The target is the 2-oxo acid dehydrogenase subunit E2 from Christensenella: MSDTIAKLTSMKKSMARHMTESWDGVPQFNIEGEIDCCPMIKFREELPFKTSYTTLMIRAAALCLKKHPEINASFGRDHILCHGSINIGVAADTGKGLLVPVIRDAADKTIRELHECMEEIKERAKRGNFALEQLADGTFTISNLGMFPVSAFTAIVNAPQAAIMALARMRDVPVVKNGTIICGKQMNMRLSADHRIIAGADLAKFMADFIVLLEEPENLL

The starting design is a 66-residue minibinder: RRRFRFRVDDALLRPFQNRLRYVLDAAIAFNRESDDEDDEELEEELEEEAERLMRRRYRRYRRLRR

Backbone model:
């Protein structure tokens, strides 16, 4: 077997440049948390329509961004731009590179409306006919690798956004309840953030609210 | 070689233009299914859309700085 050279596609070249700019230009830190998934699983089963866990995560993130506007911001040299809109990008690794379709004004949308946005994104991806407005102006990003056996991962901030959420697989775990070991269901998550805007406590408070929403999912309505 | 006709010389706005350039490159590459003569028209249309989006962001930013 001998070495080969493969040229980067233009999309992968552009992704490499953009990720390098983020890594070099944004002093990033991350925190990890765990979510008890049992309440969310039951809540999803009880909804009057079918939707994905990713849709529920988007709803929870949108509500939290509304409460924590410092996460929904961008660093400038002399100031911080606080975004008036909450536009959540949903990262998708394609065979050609990273694509991040954007749900605009996500905090103004119900779970059903967010589900409809996700279905449109899937349809556009099949046809290869995204308008640029459907890919532009994200203010926060969610990357969900839960369909893979990924137990946790750290995502790179999509500059000039200030934060990104990395969601891992749901897994069976042993948990202690009233002194007894029982089977629980958990998911790991990580948040990466621009430390020029966001302190560790700020990010931790955002994460705490996100976890509580998913563990008390009636509040997503 | 995808340069905006509209120049941004502000430290806050330049990262947004850089992000939009990446988004434009991704849209062109992903929406392109085959070696089709219409790829040049698609690229031009997306480039014009990117210019409009960046001008819109610039106008909003200038209103904030007034």
């Amino acid at each position: 077997m001998s070495d080969t050279i493969a040229k980067l596609t233009s999309m992968k070249k552009s992704m490499a440049r953009h990720m390098t700019e983020s890594w070099d230009g944004v002093p990033q830190f991350n925190i990890e948390g765990e979510i008890d998934c049992c309440p969310m699983i039951k809540f999803r089963e009880e909804l009057p329509f079918k939707t994905s866990y990713t849709t529920l995560m988007i709803r929870a993130a949108a509500l939290c961004l509304k409460k924590h506007p410092e996460i929904n911001a961008s660093f400038g040299r002399d100031h911080i731009l606080c975004h008036g809109s909450i536009n959540i990008g949903v990262a998708a690794d394609t065979g050609k590179g990273l694509l991040v379709p954007v749900i605009r004004d996500a905090a103004d949308k119900t779970i059903r409306e967010l589900h409809e946005c996700m279905e449109e994104i899937k349809e556009r991806a099949k046809r290869g006919n995204f308008a640029l407005e459907q890919l532009a102006d994200g203010t926060f990003t969610i990357s969900n690798l839960g369909m893979f056996p990924v137990s946790a991962f750290t995502a790179i901030v999509n500059a000039p956004q200030a934060a990104i959420m990395a969601l891992a697989r749901m897994r069976d775990v042993p948990v202690v309840k009233n002194g007894t070991i029982i089977c629980g269901k958990q998911m790991n998550m990580r948040l990466s953030a621009d430390h020029r805007i966001i302190a560790g406590a700020d990010l931790a408070k955002f994460m705490a609210d996100f976890i509580v929403l998913l563990e008390e999912p009636e509040n997503l309505l | 070689r995808r340069r905006f006709r509209f120049r941004v010389d502000d430290a806050l706005l330049r990262p947004f233009q850089n992000r939009l350039r990446y988004v434009l490159d991704a849209a062109i590459a992903f929406n392109r299914e085959s070696d089709d003569e219409d790829d040049e028209e698609l690229e031009e249309e997306l480039e014009e859309e990117a210019e409009r989006l960046m001008r819109r962001r610039y106008r909003r930013y200038r209103r904030l700085r007034r």

The site includes the target's helical stretch around M11 and H18, a patch around L81 and P160, and a surface spanning L99, F130, L132 and the acidic E133 and D137. Binder helix 1 makes most of the contacts, while helix 2 meets the acidic edge. Every structure and effect on binding described here comes from computation rather than experiment.

Each step mutates the working design, the best binder so far. Residues belong to the binder unless labelled as the target's.

What does F30S+L46E+L64K do to the starting design?

Result: It is predicted to impair binding severely, and no reliable complex emerges. F30 had rested against target L99, A125 and F130, whereas both leucines were peripheral, so losing the ring is the likeliest cause.

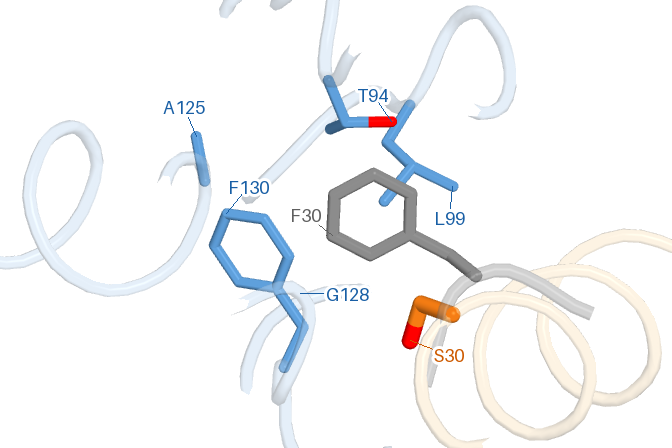
F30S, with the old side chain gray, the new orange, and target residues including L99, A125 and F130 blue. Throughout, dashed lines are the polar contacts of just the one model drawn; some don't hold up in repeat predictions, and the text doesn't count them.

How does L12E+F16I+L24A fare?

Result: It underperforms badly in silico. Position 12 leaves target G76 and L81 and brings a negative charge near target D78. Of the former ring's partners, I16 keeps only target P160. Both changes plausibly loosen this hydrophobic patch.

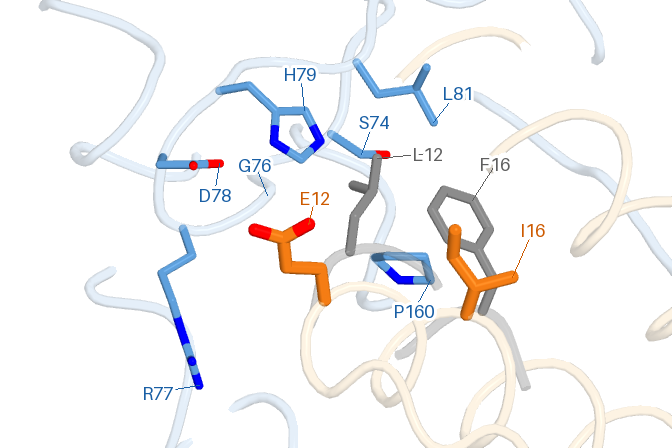
L12E+F16I near target G76, D78, L81 and P160.

What follows from L20F+R32K+L53F?

Result: The combination is computed to be strongly unfavorable. Both new rings reach target A136, but position 53 leaves target L132, and E49 loses its hydrogen bonds to the target backbone. The added bulk may displace helix 2.

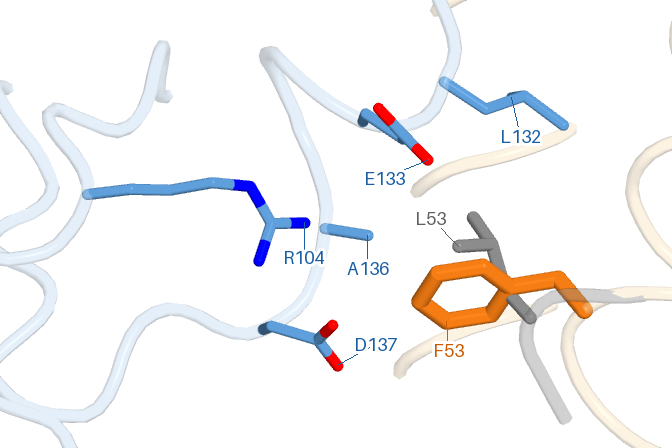
L53F near target L132, A136 and D137.

What about P15R+A26Q+D35E?

Result: This variant outperforms the start in silico and becomes the working design. Q26 keeps alanine's contact with target M11 and adds a hydrogen bond to the backbone of target L98. The longer E35 reaches target T9 and hydrogen-bonds to target S10, where aspartate had no stable partner. R15 only grazes target P160, while Y61 and R65 gain bonds to target H79, and R65 pairs with target D78. Any of these polar gains may contribute.

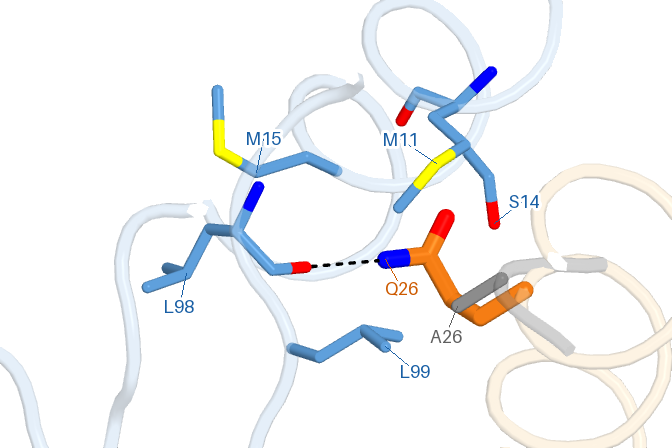
A26Q near target M11, L98 and L99.

How does Y22R+F30Y+L46I compare with this new working design?

Result: Predicted binding is greatly impaired. R22 pairs with target E21 but abandons target S14 and M15 and approaches the like-charged target R17. Y30 retains most of the ring's contacts, so position 22 may bear much of the cost, though the added hydroxyl could also fit poorly.

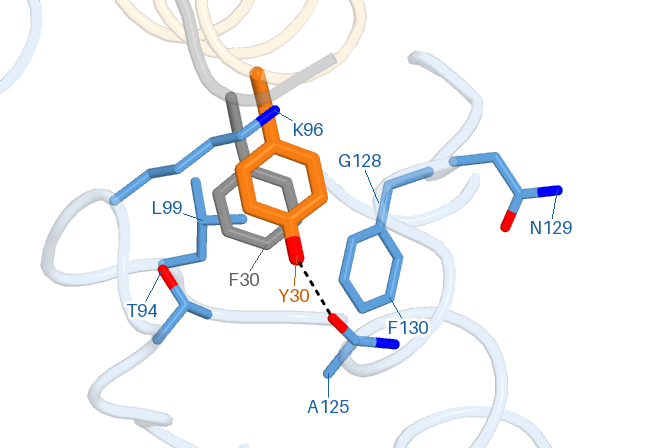
F30Y near target L99, A125 and F130.

What happens with F30N+L53M+Y61F?

Result: It is computed to be highly unfavorable, with no dependable bound arrangement. Small, polar asparagine probably cannot replace F30's broad packing, and F61 lacks the hydroxyl for bonding to target H79.

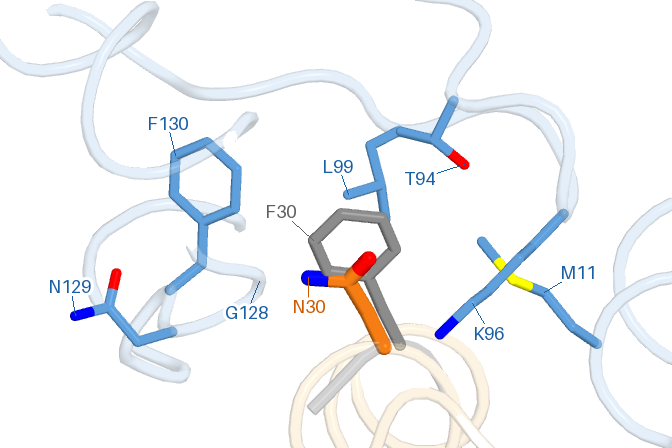
F30N near target M11, L99 and F130.

Where does F16Q+Y22I+R65L lead?

Result: It underperforms in silico. Q16 only skims the patch around target L81, I22 loses target M15, and L65 gives up the salt bridge to target D78. Aromatic packing and charge pairing disappear together, so their effects cannot be separated.

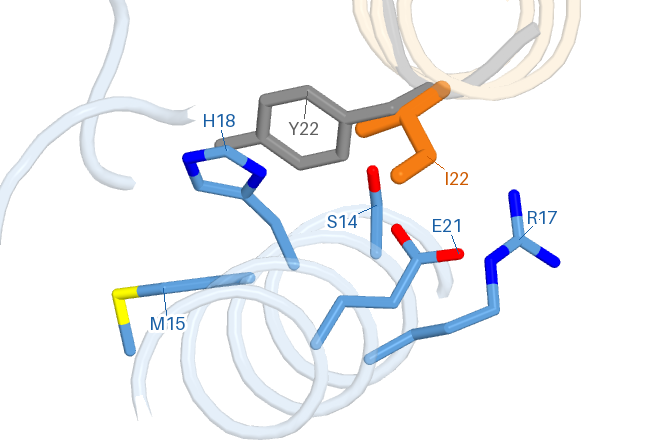
Y22I near target S14, M15 and H18.

What is the effect of Q26S+E49H+R57Q?

Result: It is predicted to impair binding. S26 and H49 lose hydrogen bonds to the target backbone at L98, L132 and E133, and Q57 reduces a salt bridge with target D137 to a hydrogen bond. Removing E49's charge from beside target E133 apparently does not compensate.

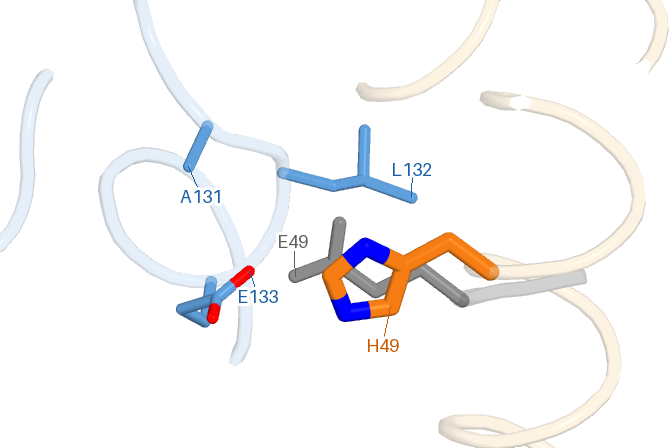
E49H near target A131, L132 and E133.

And F16M+R19Q+E35D?

Result: Predicted binding is about unchanged, and the working design stays. M16 packs more loosely, Q19 loses target H18, and D35 still holds target T9 and S10. The contacts do not explain why the losses cost so little.

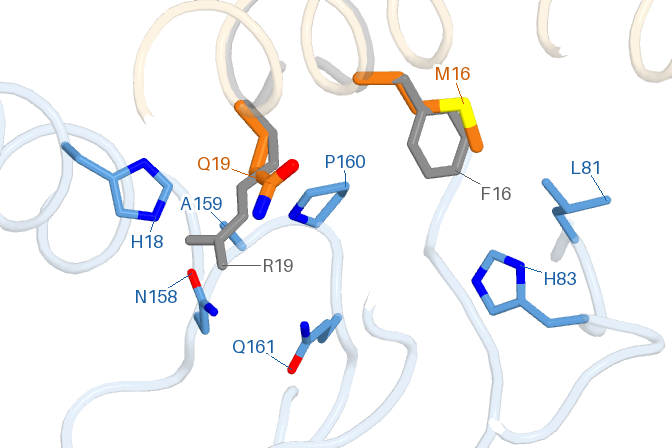
F16M+R19Q near target H18, L81 and P160.

What comes of F16T+R19L+R56Y?

Result: The set is computed to be unfavorable. T16 sheds the ring's packing, L19 cannot hydrogen-bond to target H18, and Y56 loses salt bridges to target E133 and D137. Since the previous step tolerates similar losses at 16 and 19, suspicion falls on position 56.

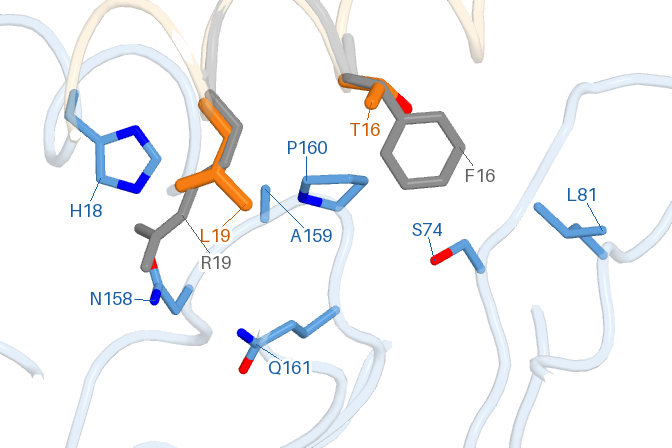
F16T+R19L near target H18, L81 and P160.

How does E49R+L53N+Y61V perform?

Result: It underperforms by a wide margin in silico and cannot be placed reliably. E49 and L53 had both gripped target L132, and Y61 had bonded to target H79, so helix 2 probably loses several supports at once.

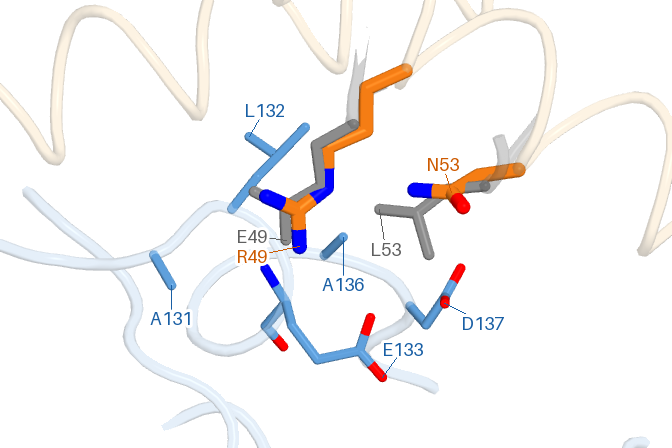
E49R+L53N, laid onto the earlier design's pose, near target L132, E133 and D137.

What does R15Y+L20K+R56K bring?

Result: A severe impairment of binding is predicted, with no trustworthy complex. R15 and L20 had made only glancing contacts. Lysine may be unwelcome beside the nonpolar target L132, or may fail to reproduce R56's salt bridges.

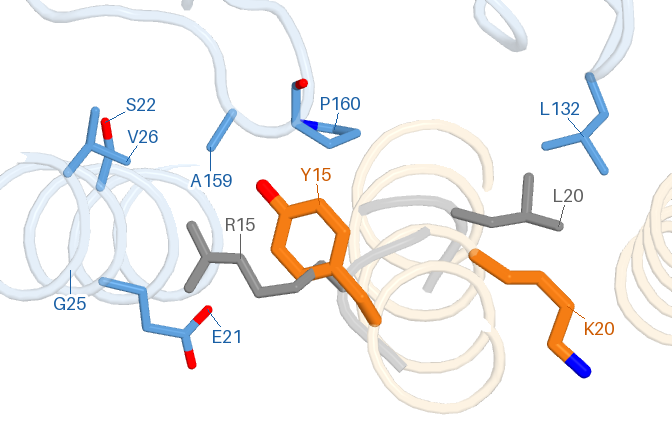
R15Y+L20K near target E21, L132 and P160.

What if the mutations are Y22L+Q26Y+R65K?

Result: They are computed to be unfavorable. Y26 picks up target M15 as L22 releases it, but the hydrogen bond to target L98 disappears. K65, though still positive, no longer pairs with target D78, suggesting that reach matters alongside charge.

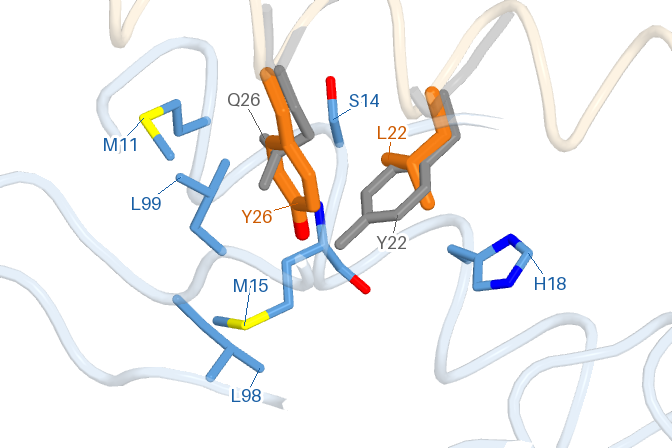
Y22L+Q26Y near target M11, M15 and L98.

How does L12R+R19Y+R65Y turn out?

Result: In silico, it underperforms. Y19 trades a hydrogen bond with target H18 for one to the backbone of target G138. Meanwhile R12 and F16 both lose target L81, and Y65 loses target D78, which may unseat this end of the binder.

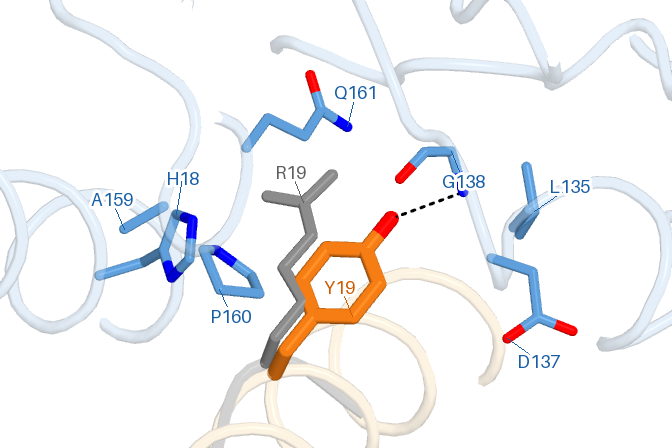
R19Y near target H18, G138 and P160.

Where does L12K+L20I+F30L leave the binder?

Result: It is predicted to impair binding severely, and its position on the target becomes uncertain. L12 had lain against target F75 and L81, where a charged lysine probably fits poorly. Leucine at 30 is still hydrophobic but may not cover the ring's broad footprint around target L99 and F130.

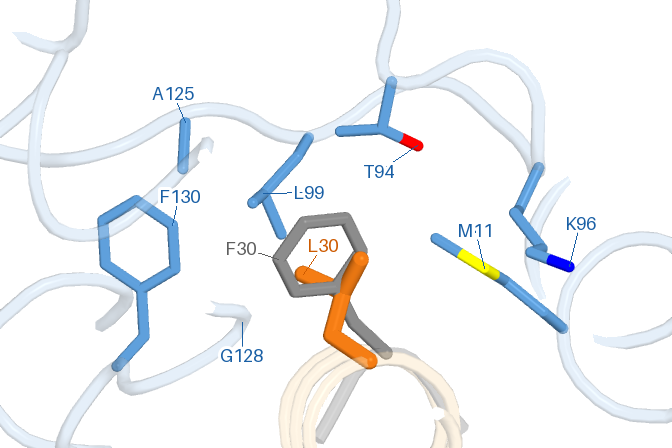
F30L near target M11, L99, A125 and F130.

What about R19Y+D25E+E33P?

Result: It is predicted to improve binding and becomes the working design. Y19 again bonds to the backbone of target G138, now lying against target H18, D137 and P160. The longer E25 hydrogen-bonds to target S14 and forms a salt bridge with target R17, while P33 merely brushes target K96. R19Y thus appears in both a gain and a loss, so the accompanying mutations matter.

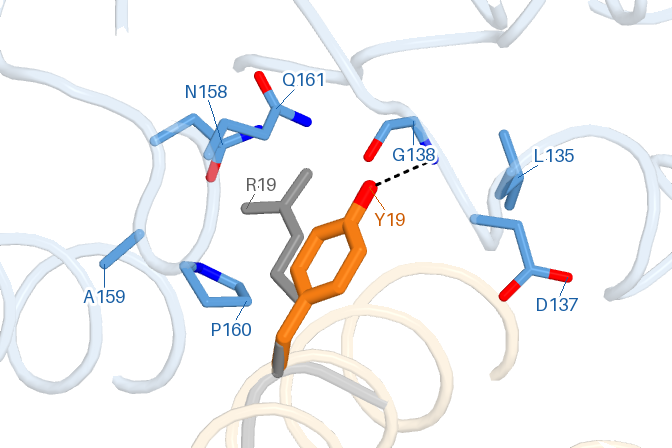
R19Y near target D137, G138 and P160.

What happens with A29W+L53A+R56M?

Result: The trio is computed to be strongly unfavorable. W29 meets target S10 and M11 just as alanine did, but R32 and E35 lose their hydrogen bonds to target S10, perhaps crowded out by the large ring. On helix 2, A53 scarcely reaches target L132, and the uncharged M56 forfeits the salt bridges to target E133 and D137.

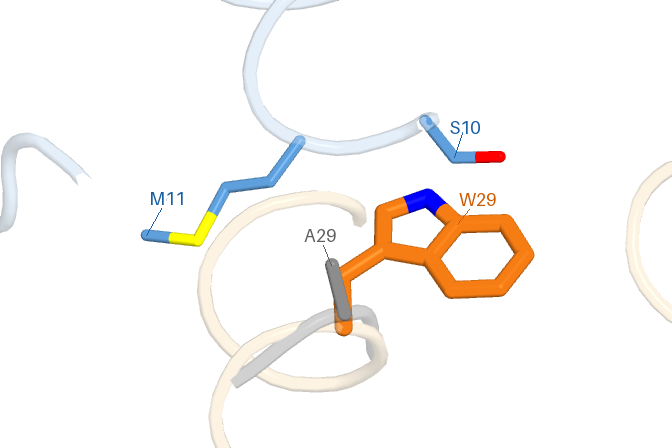
A29W near target S10 and M11.

How does A11P+L20Y+V23A compare?

Result: It performs about the same in silico and is not carried forward. Y20 settles against target A136 and hydrogen-bonds to target D137, while the smaller A23 lets go of target L132 and P11 only grazes target R77. The gains and losses may cancel.

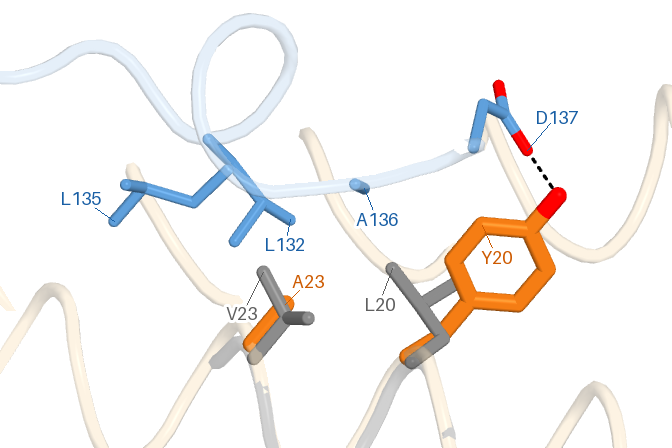
L20Y+V23A near target L132, L135, A136 and D137.

The best design overall in silico combines P15R+A26Q+D35E with R19Y+D25E+E33P, and its interface is modelled with confidence: RRRFRFRVDDALLRRFQNYLRYVLEQAIAFNRPSEDEDDEELEEELEEEAERLMRRRYRRYRRLRR

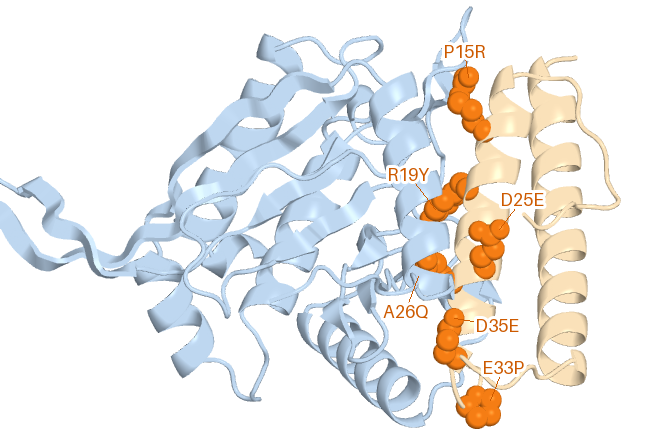
The whole final complex, with the target pale blue, the binder pale orange and the side chains that differ from the start as orange spheres.

What, then, does this target want from a binder? Because the mutations always come in groups, each preference is an inference. The predictions favor a hydrophobic face on helix 1, led by phenylalanine at 30 against target L99, A125 and F130. Every variant that replaces it, even with tyrosine or leucine, underperforms badly. They also favor leucine at 12 and a sizeable nonpolar residue at 16 by target L81, and tyrosine at 22 by target S14 and H18.

Around this core, the predictions favor side chains long enough to reach polar partners: Y19 for the backbone of target G138, E25 for target R17, Q26 for the target backbone near M11, and an acidic residue at 35 for target S10. On helix 2, they favor E49 and L53 against target L132, with arginines at 56, 57 and 65 facing the target's acidic E133, D137 and D78.

They disfavor variants that put charge into the nonpolar contacts at 12, 20 or 22, add bulky rings at 26, 29 or 53, shrink L53, or give up the salt bridges of helix 2.